Substitutions in an antibody Fv against a Xanthomonas DUF1311 protein

The target was a DUF1311 domain-containing protein from Xanthomonas, possibly a single domain of it, with this sequence: MRARRDIALAVLLTPPGLAEAACTIPAEVDPEHHAGFCALPQEIRAFVARQDVCTHFAGEEPYAAARRRELETAMAKYCDGNEATWATLRAKYRQNPLRDAWLDRYGEDAGLDVP

The site combined helical surface with neighbouring loops. The binder was an antibody Fv that started as: VH: EVQLVQSGPELKKPGASVKVSCKASGYSFAFSLINWVRQAPGQGLEWMGWIETFESKLTYADDFKGRFVFSLDTSVSTAYLQISSLKAEDTAVYYCERYQKPPNWGQGTLVTVSS VL: DIQVTQSPSSLSASVGDRVTITCITSTDVEIWLNWYQQKPGKVPKLLISGGTTLQPGVPSRFSGSGSGTDFTLTISSLQPEDVATYYCLQGLKPPFTFGQGTKVEIK

The target's helices contributed V53, H56, F57, A65 to R68, E70 and Y78, and its loops A27, E28 and E60 to A64. Binder residues are marked HC (heavy chain) or LC (light chain), and unmarked residues are the target's. Numbering is sequential along each chain. All structures, and every gain, loss or lack of change, were computed estimates rather than measurements.

Step 1. HC P103→G/LC G91→D replaced a proline resting against Y63 and a glycine whose backbone hydrogen-bonded to that of A65. The modelled interface deteriorated sharply from the start. No reliable binding arrangement emerged; perhaps the aspartate crowded the target loop, though either substitution could have been responsible.

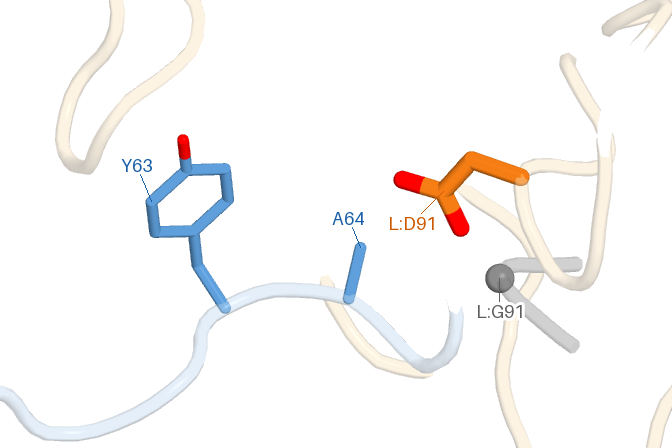
LC G91→D near target Y63 and A64, with the old side chain gray, the new one orange and target residues blue. In every panel, a dashed line is a polar contact in that particular model; the text goes by what most predictions agree on, which may be fewer bonds.

Step 2. HC A30→G/HC L33→K changed residues touching A27 and R67, respectively. The predicted effect was strongly negative. The Fv could not be placed with confidence, possibly because lysine brought a positive charge next to R67.

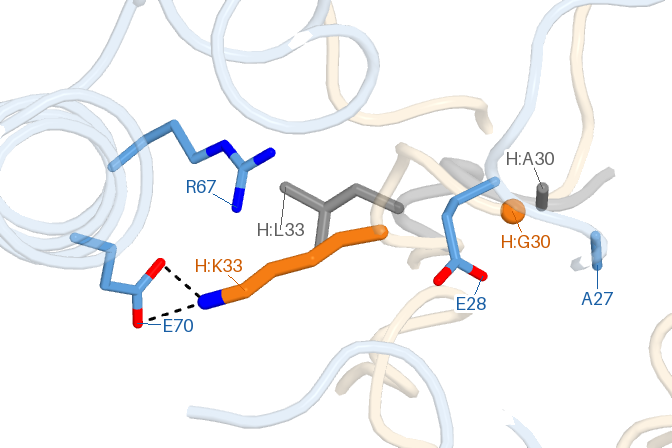
HC A30→G/HC L33→K with target A27, E28, R67 and E70.

Step 3. LC S49→K lengthened a framework residue lying against Y63. Predicted binding was essentially unchanged, and the serine stayed. Lysine kept the Y63 contact and formed a salt bridge with E61, whose benefit may have been offset by the cost of shedding water.

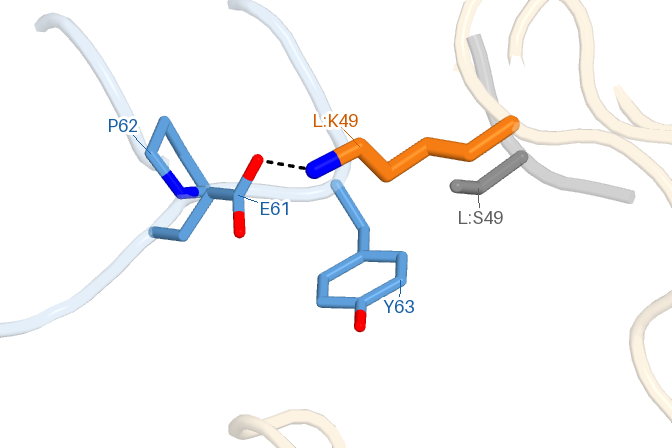
LC S49→K with target E61, P62 and Y63.

Step 4. In HC F31→Y/HC L33→R/HC F54→W/LC F96→L, the two HC phenylalanines had together covered E28, V53, H56, F57 and Y78, while HC L33 met R67 and LC F96 met A64 and A66. The set was predicted to weaken binding greatly. It gave no dependable complex, so crowding by larger rings and repulsion from R67 remained guesses.

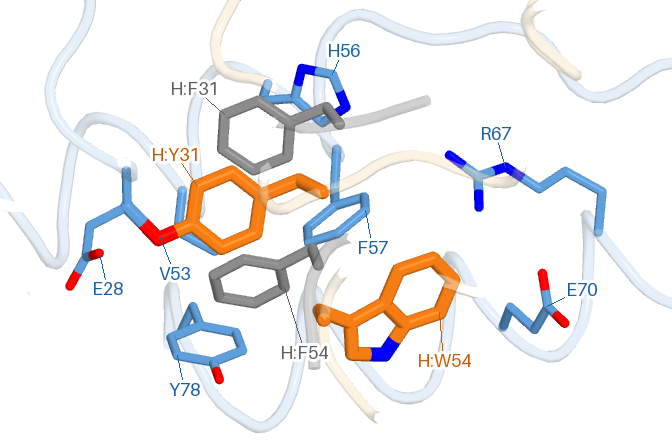
HC F31→Y/HC F54→W with target residues including V53, H56, F57 and Y78.

Step 5. HC F31→L/LC G91→Y altered the ring covering E28, V53, H56 and F57 and the glycine bonded to A65. The modelled interaction got much weaker. The geometry was uncertain, but lost aromatic packing and added bulk beside the loop were both plausible causes.

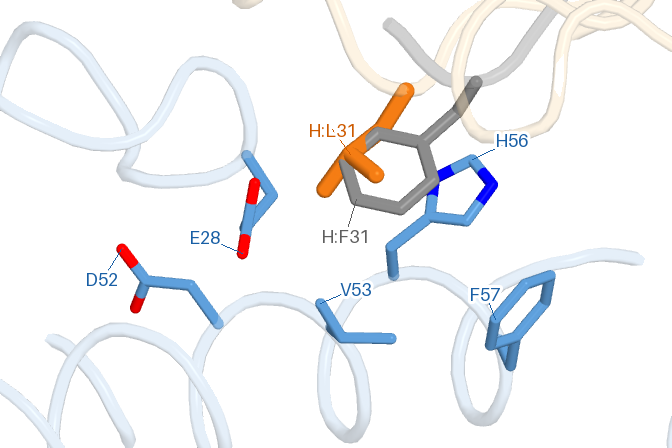
HC F31→L with target E28, D52, V53, H56 and F57.

Step 6. HC K101→P replaced a CDR-H3 lysine that leaned on Y63. The modelled interface improved, making this the best design so far. Proline also leaned on Y63, so the contacts did not explain the gain; it may have stiffened CDR-H3 in a suitable shape.

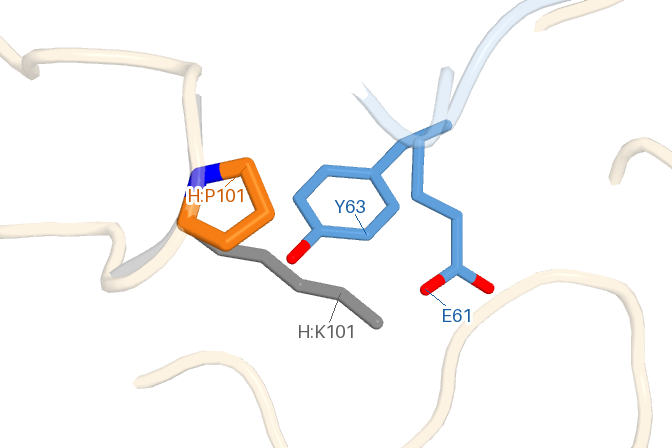
HC K101→P with target E61 and Y63.

Step 7. HC F31→V/LC G91→Y again changed the ring over V53 and F57 and the glycine beside A65. The predicted effect was heavily negative. No trustworthy arrangement was found, and because the tyrosine was shared with step 5, valine's own effect could not be separated.

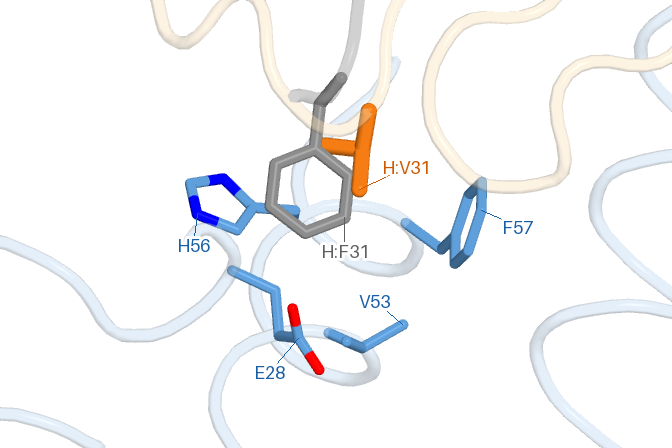
HC F31→V with target E28, V53, H56 and F57.

Step 8. HC F31→L/HC P101→E/LC P94→L/LC F96→L involved the same ring, the proline on Y63, and CDR-L3 residues on A66 and A64. The modelled interface deteriorated badly. HC L31 reached E28 and H56 but missed V53 and F57, HC E101 left Y63 and only grazed E61, and HC Q100 lost E60. New Y63 contacts from LC L96 and HC N35 apparently could not offset thinner packing and an acid beside an acidic loop.

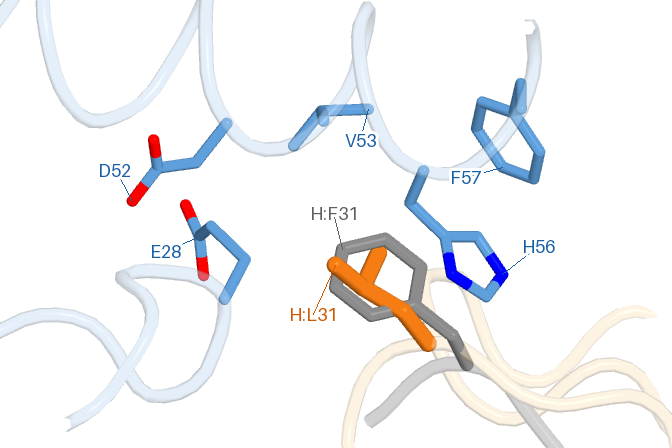
HC F31→L beside target E28, D52, V53, H56 and F57.

Step 9. HC E52→N/HC Y99→F replaced a glutamate that paired with R67 but sat near the like-charged E70, and a tyrosine that touched P62, Y63 and R67 and hydrogen-bonded to the backbone of Y63 and A64. The pair was predicted to strengthen binding and was carried forward. HC N52 hydrogen-bonded to E70, and HC F99 rested against Y63 and A64. Relief of repulsion may have outweighed the lost polar bonds, although neither substitution was tested alone.

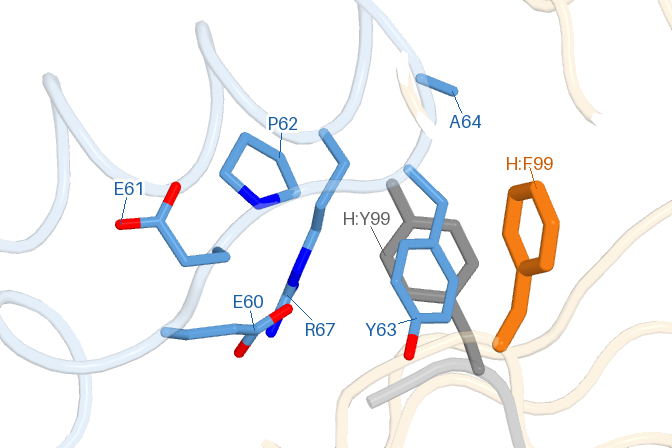
HC Y99→F with target E60 to A64 and R67.

Step 10. HC Y27→F/HC P103→R changed a tyrosine with no stable target contact and a proline against Y63. The modelled interaction got weaker than in the best design so far. HC F27 still made no lasting contact, arginine still met Y63, and HC K57 gained a salt bridge with E70, leaving the decline unexplained.

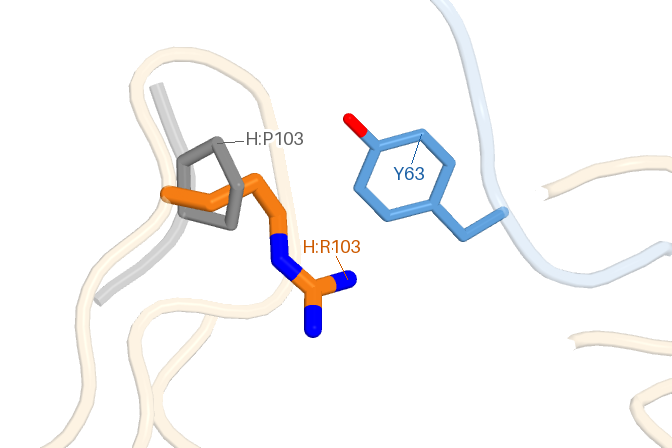
HC P103→R with target Y63.

Step 11. HC F31→W/HC F54→L/LC W32→F/LC L92→D changed both rings over V53 and F57, a tryptophan spanning P62 to A65 and R68, and a leucine brushing A65, A66 and R69. The predicted effect was strongly negative. HC W31 and LC F32 kept their partners and LC D92 stayed peripheral, but HC L54 lost V53 and Y78, while LC N34 and LC Q55 lost hydrogen bonds to Y63. Those losses probably outweighed a new salt bridge from LC E30 to R68.

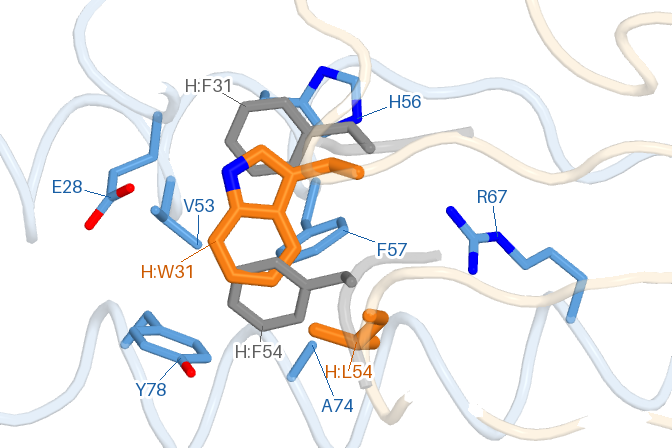
HC F31→W/HC F54→L with target residues including V53, H56, F57 and Y78.

Step 12. HC L33→W/HC W50→D/HC Q100→Y/HC P103→L replaced, in order, two residues flanking R67, the hydrogen-bond partner of E60 and a contact with Y63. The modelled interface deteriorated severely. No convincing complex remained, perhaps because the bulky new rings did not fit or because HC W50 had also covered A64 and A66.

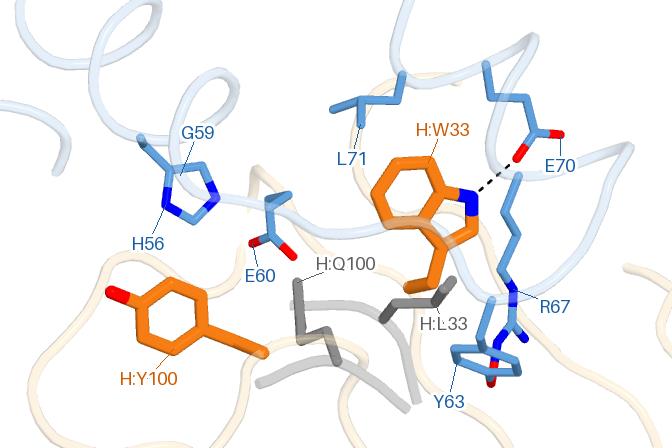
HC L33→W/HC Q100→Y with target residues including E60, Y63 and R67.

Step 13. HC A30→I/HC Q100→N enlarged the residue on A27 and shortened the one bonded to E60. The modelled interaction got stronger, and both were kept. Isoleucine reached E28 as well as A27, asparagine preserved the E60 bond, and LC S49 gained a hydrogen bond to E61 as LC Q55 lost its own to Y63. Broader packing or a better-fitting amide could have accounted for the gain.

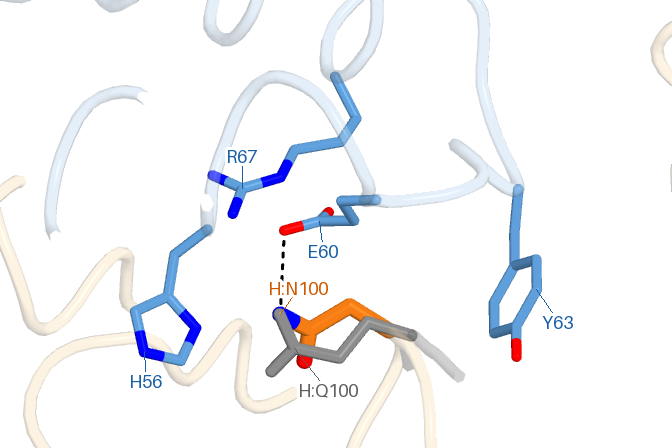
HC Q100→N with target H56, E60, Y63 and R67.

Step 14. HC F31→S/HC N52→K/HC F54→N/LC F96→Y changed both rings over V53 and F57, the partner of E70 and a ring on A64. The combination was predicted to weaken binding substantially. HC S31 hydrogen-bonded to R67, HC K52 paired with E70 and LC Y96 kept A64, but HC N54 made no lasting contact and HC I30 lost A27 and E28. Polar bonds seemed a poor exchange for burying the hydrophobic patch.

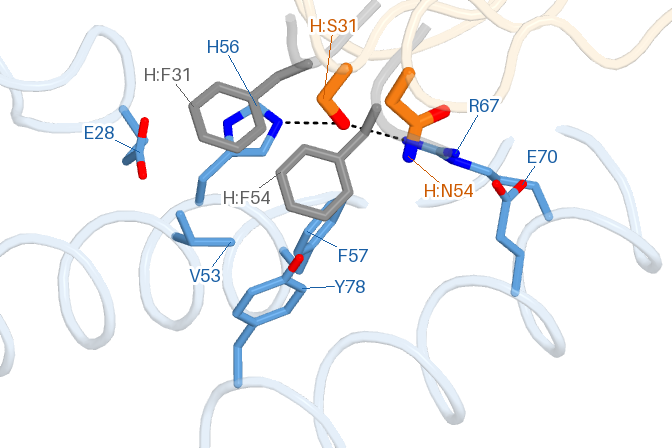
HC F31→S/HC F54→N with target residues including V53, F57, R67 and Y78.

Step 15. HC S28→N/HC T53→V/HC P103→N/LC L92→G replaced a serine grazing A27, a threonine with no stable contact, a proline on Y63 and a leucine skimming A65, A66 and R69. The predicted effect was positive, and this became the best design so far. HC N28 hydrogen-bonded to the A27 backbone and HC N103 kept Y63, while HC V53 and LC G92 made little or no contact. The new bond was a plausible contributor, but was never isolated.

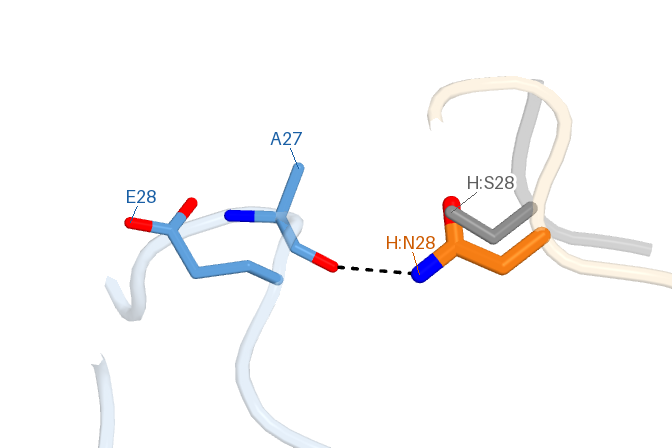
HC S28→N with target A27 and E28.

Step 16. In HC F54→L/HC P101→N/LC W32→D/LC S49→Y, phenylalanine had covered V53, F57 and Y78, tryptophan had spanned P62 to A65 and R68, and proline and serine had each met E61 and Y63. The modelled interface deteriorated. LC D32 paired with R68, HC N101 bonded to the loop backbone and LC Y49 lay against E61 and Y63. However, HC L54 lost V53 and LC D32 lost P62 and Y63, which suggested that aromatic coverage mattered more.

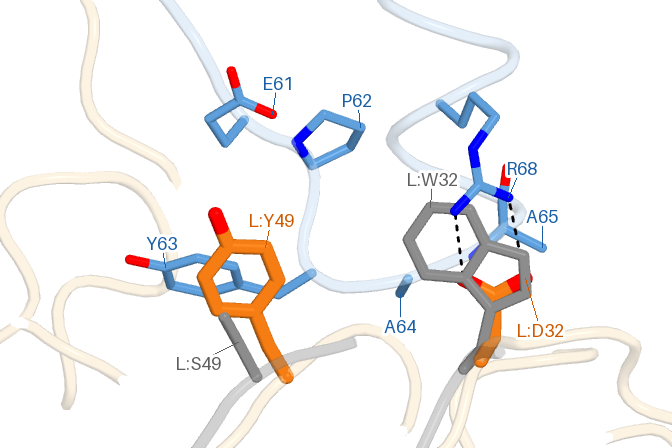
LC W32→D/LC S49→Y with target E61 to A65 and R68.

Step 17. LC G91→R changed only the glycine bonded to the A65 backbone. The modelled interaction got far weaker. Arginine bonded instead to the backbone of P62 and Y63, the Fv shifted, and HC W50 lost A64, A66 and R67. The position probably lacked room for a large side chain, consistent with steps 1, 5 and 7.

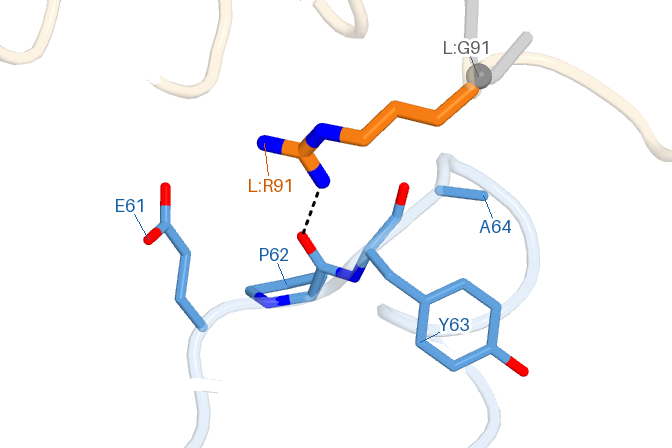
LC G91→R with target E61 to A64, the old binder overlaid on the new pose.

Step 18. LC S49→A removed the hydroxyl from a serine that hydrogen-bonded to E61 and touched Y63. The predicted effect was neutral, so serine was retained. Alanine kept only Y63, suggesting, as in step 3, that a polar link from here to E61 added little.

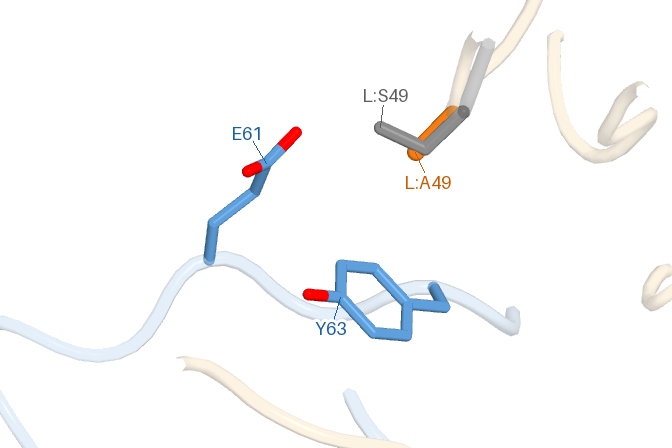
LC S49→A with target E61 and Y63.

The overall best design combined steps 6, 9, 13 and 15. Its interface was confidently modelled and greatly improved over the start: VH: EVQLVQSGPELKKPGASVKVSCKASGYNFIFSLINWVRQAPGQGLEWMGWINVFESKLTYADDFKGRFVFSLDTSVSTAYLQISSLKAEDTAVYYCERFNPPNNWGQGTLVTVSS VL: DIQVTQSPSSLSASVGDRVTITCITSTDVEIWLNWYQQKPGKVPKLLISGGTTLQPGVPSRFSGSGSGTDFTLTISSLQPEDVATYYCLQGGKPPFTFGQGTKVEIK

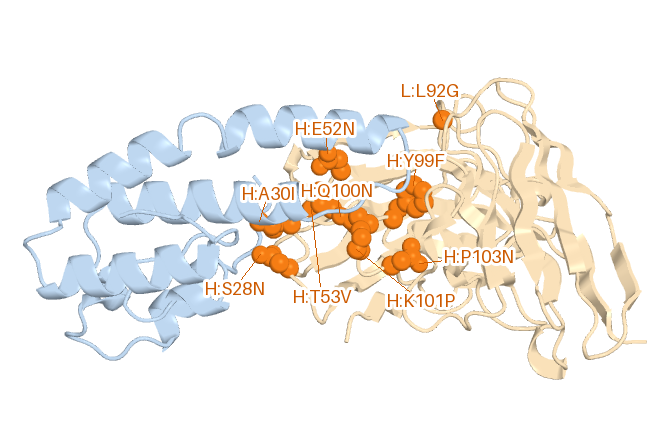
The final complex, with the target pale blue, the binder pale orange and side chains differing from the start as orange spheres.

Against this target, the predictions favored phenylalanines at HC 31 and HC 54 over the V53 and F57 patch, tryptophan at LC 32 along P62 to A65, and HC L33 and HC W50 against R67. Y63 was best surrounded by HC F99, HC P101 and their neighbours, with glycine at LC 91 allowing a close backbone approach to A65. Neutral amides at HC 28, HC 52 and HC 100 suited the A27 backbone, E70 and E60, and isoleucine suited HC 30, though each arrived with other substitutions. The predictions went against bulk at LC 91, and against combinations that put basic or larger residues at HC 33 or traded aromatic packing for salt bridges.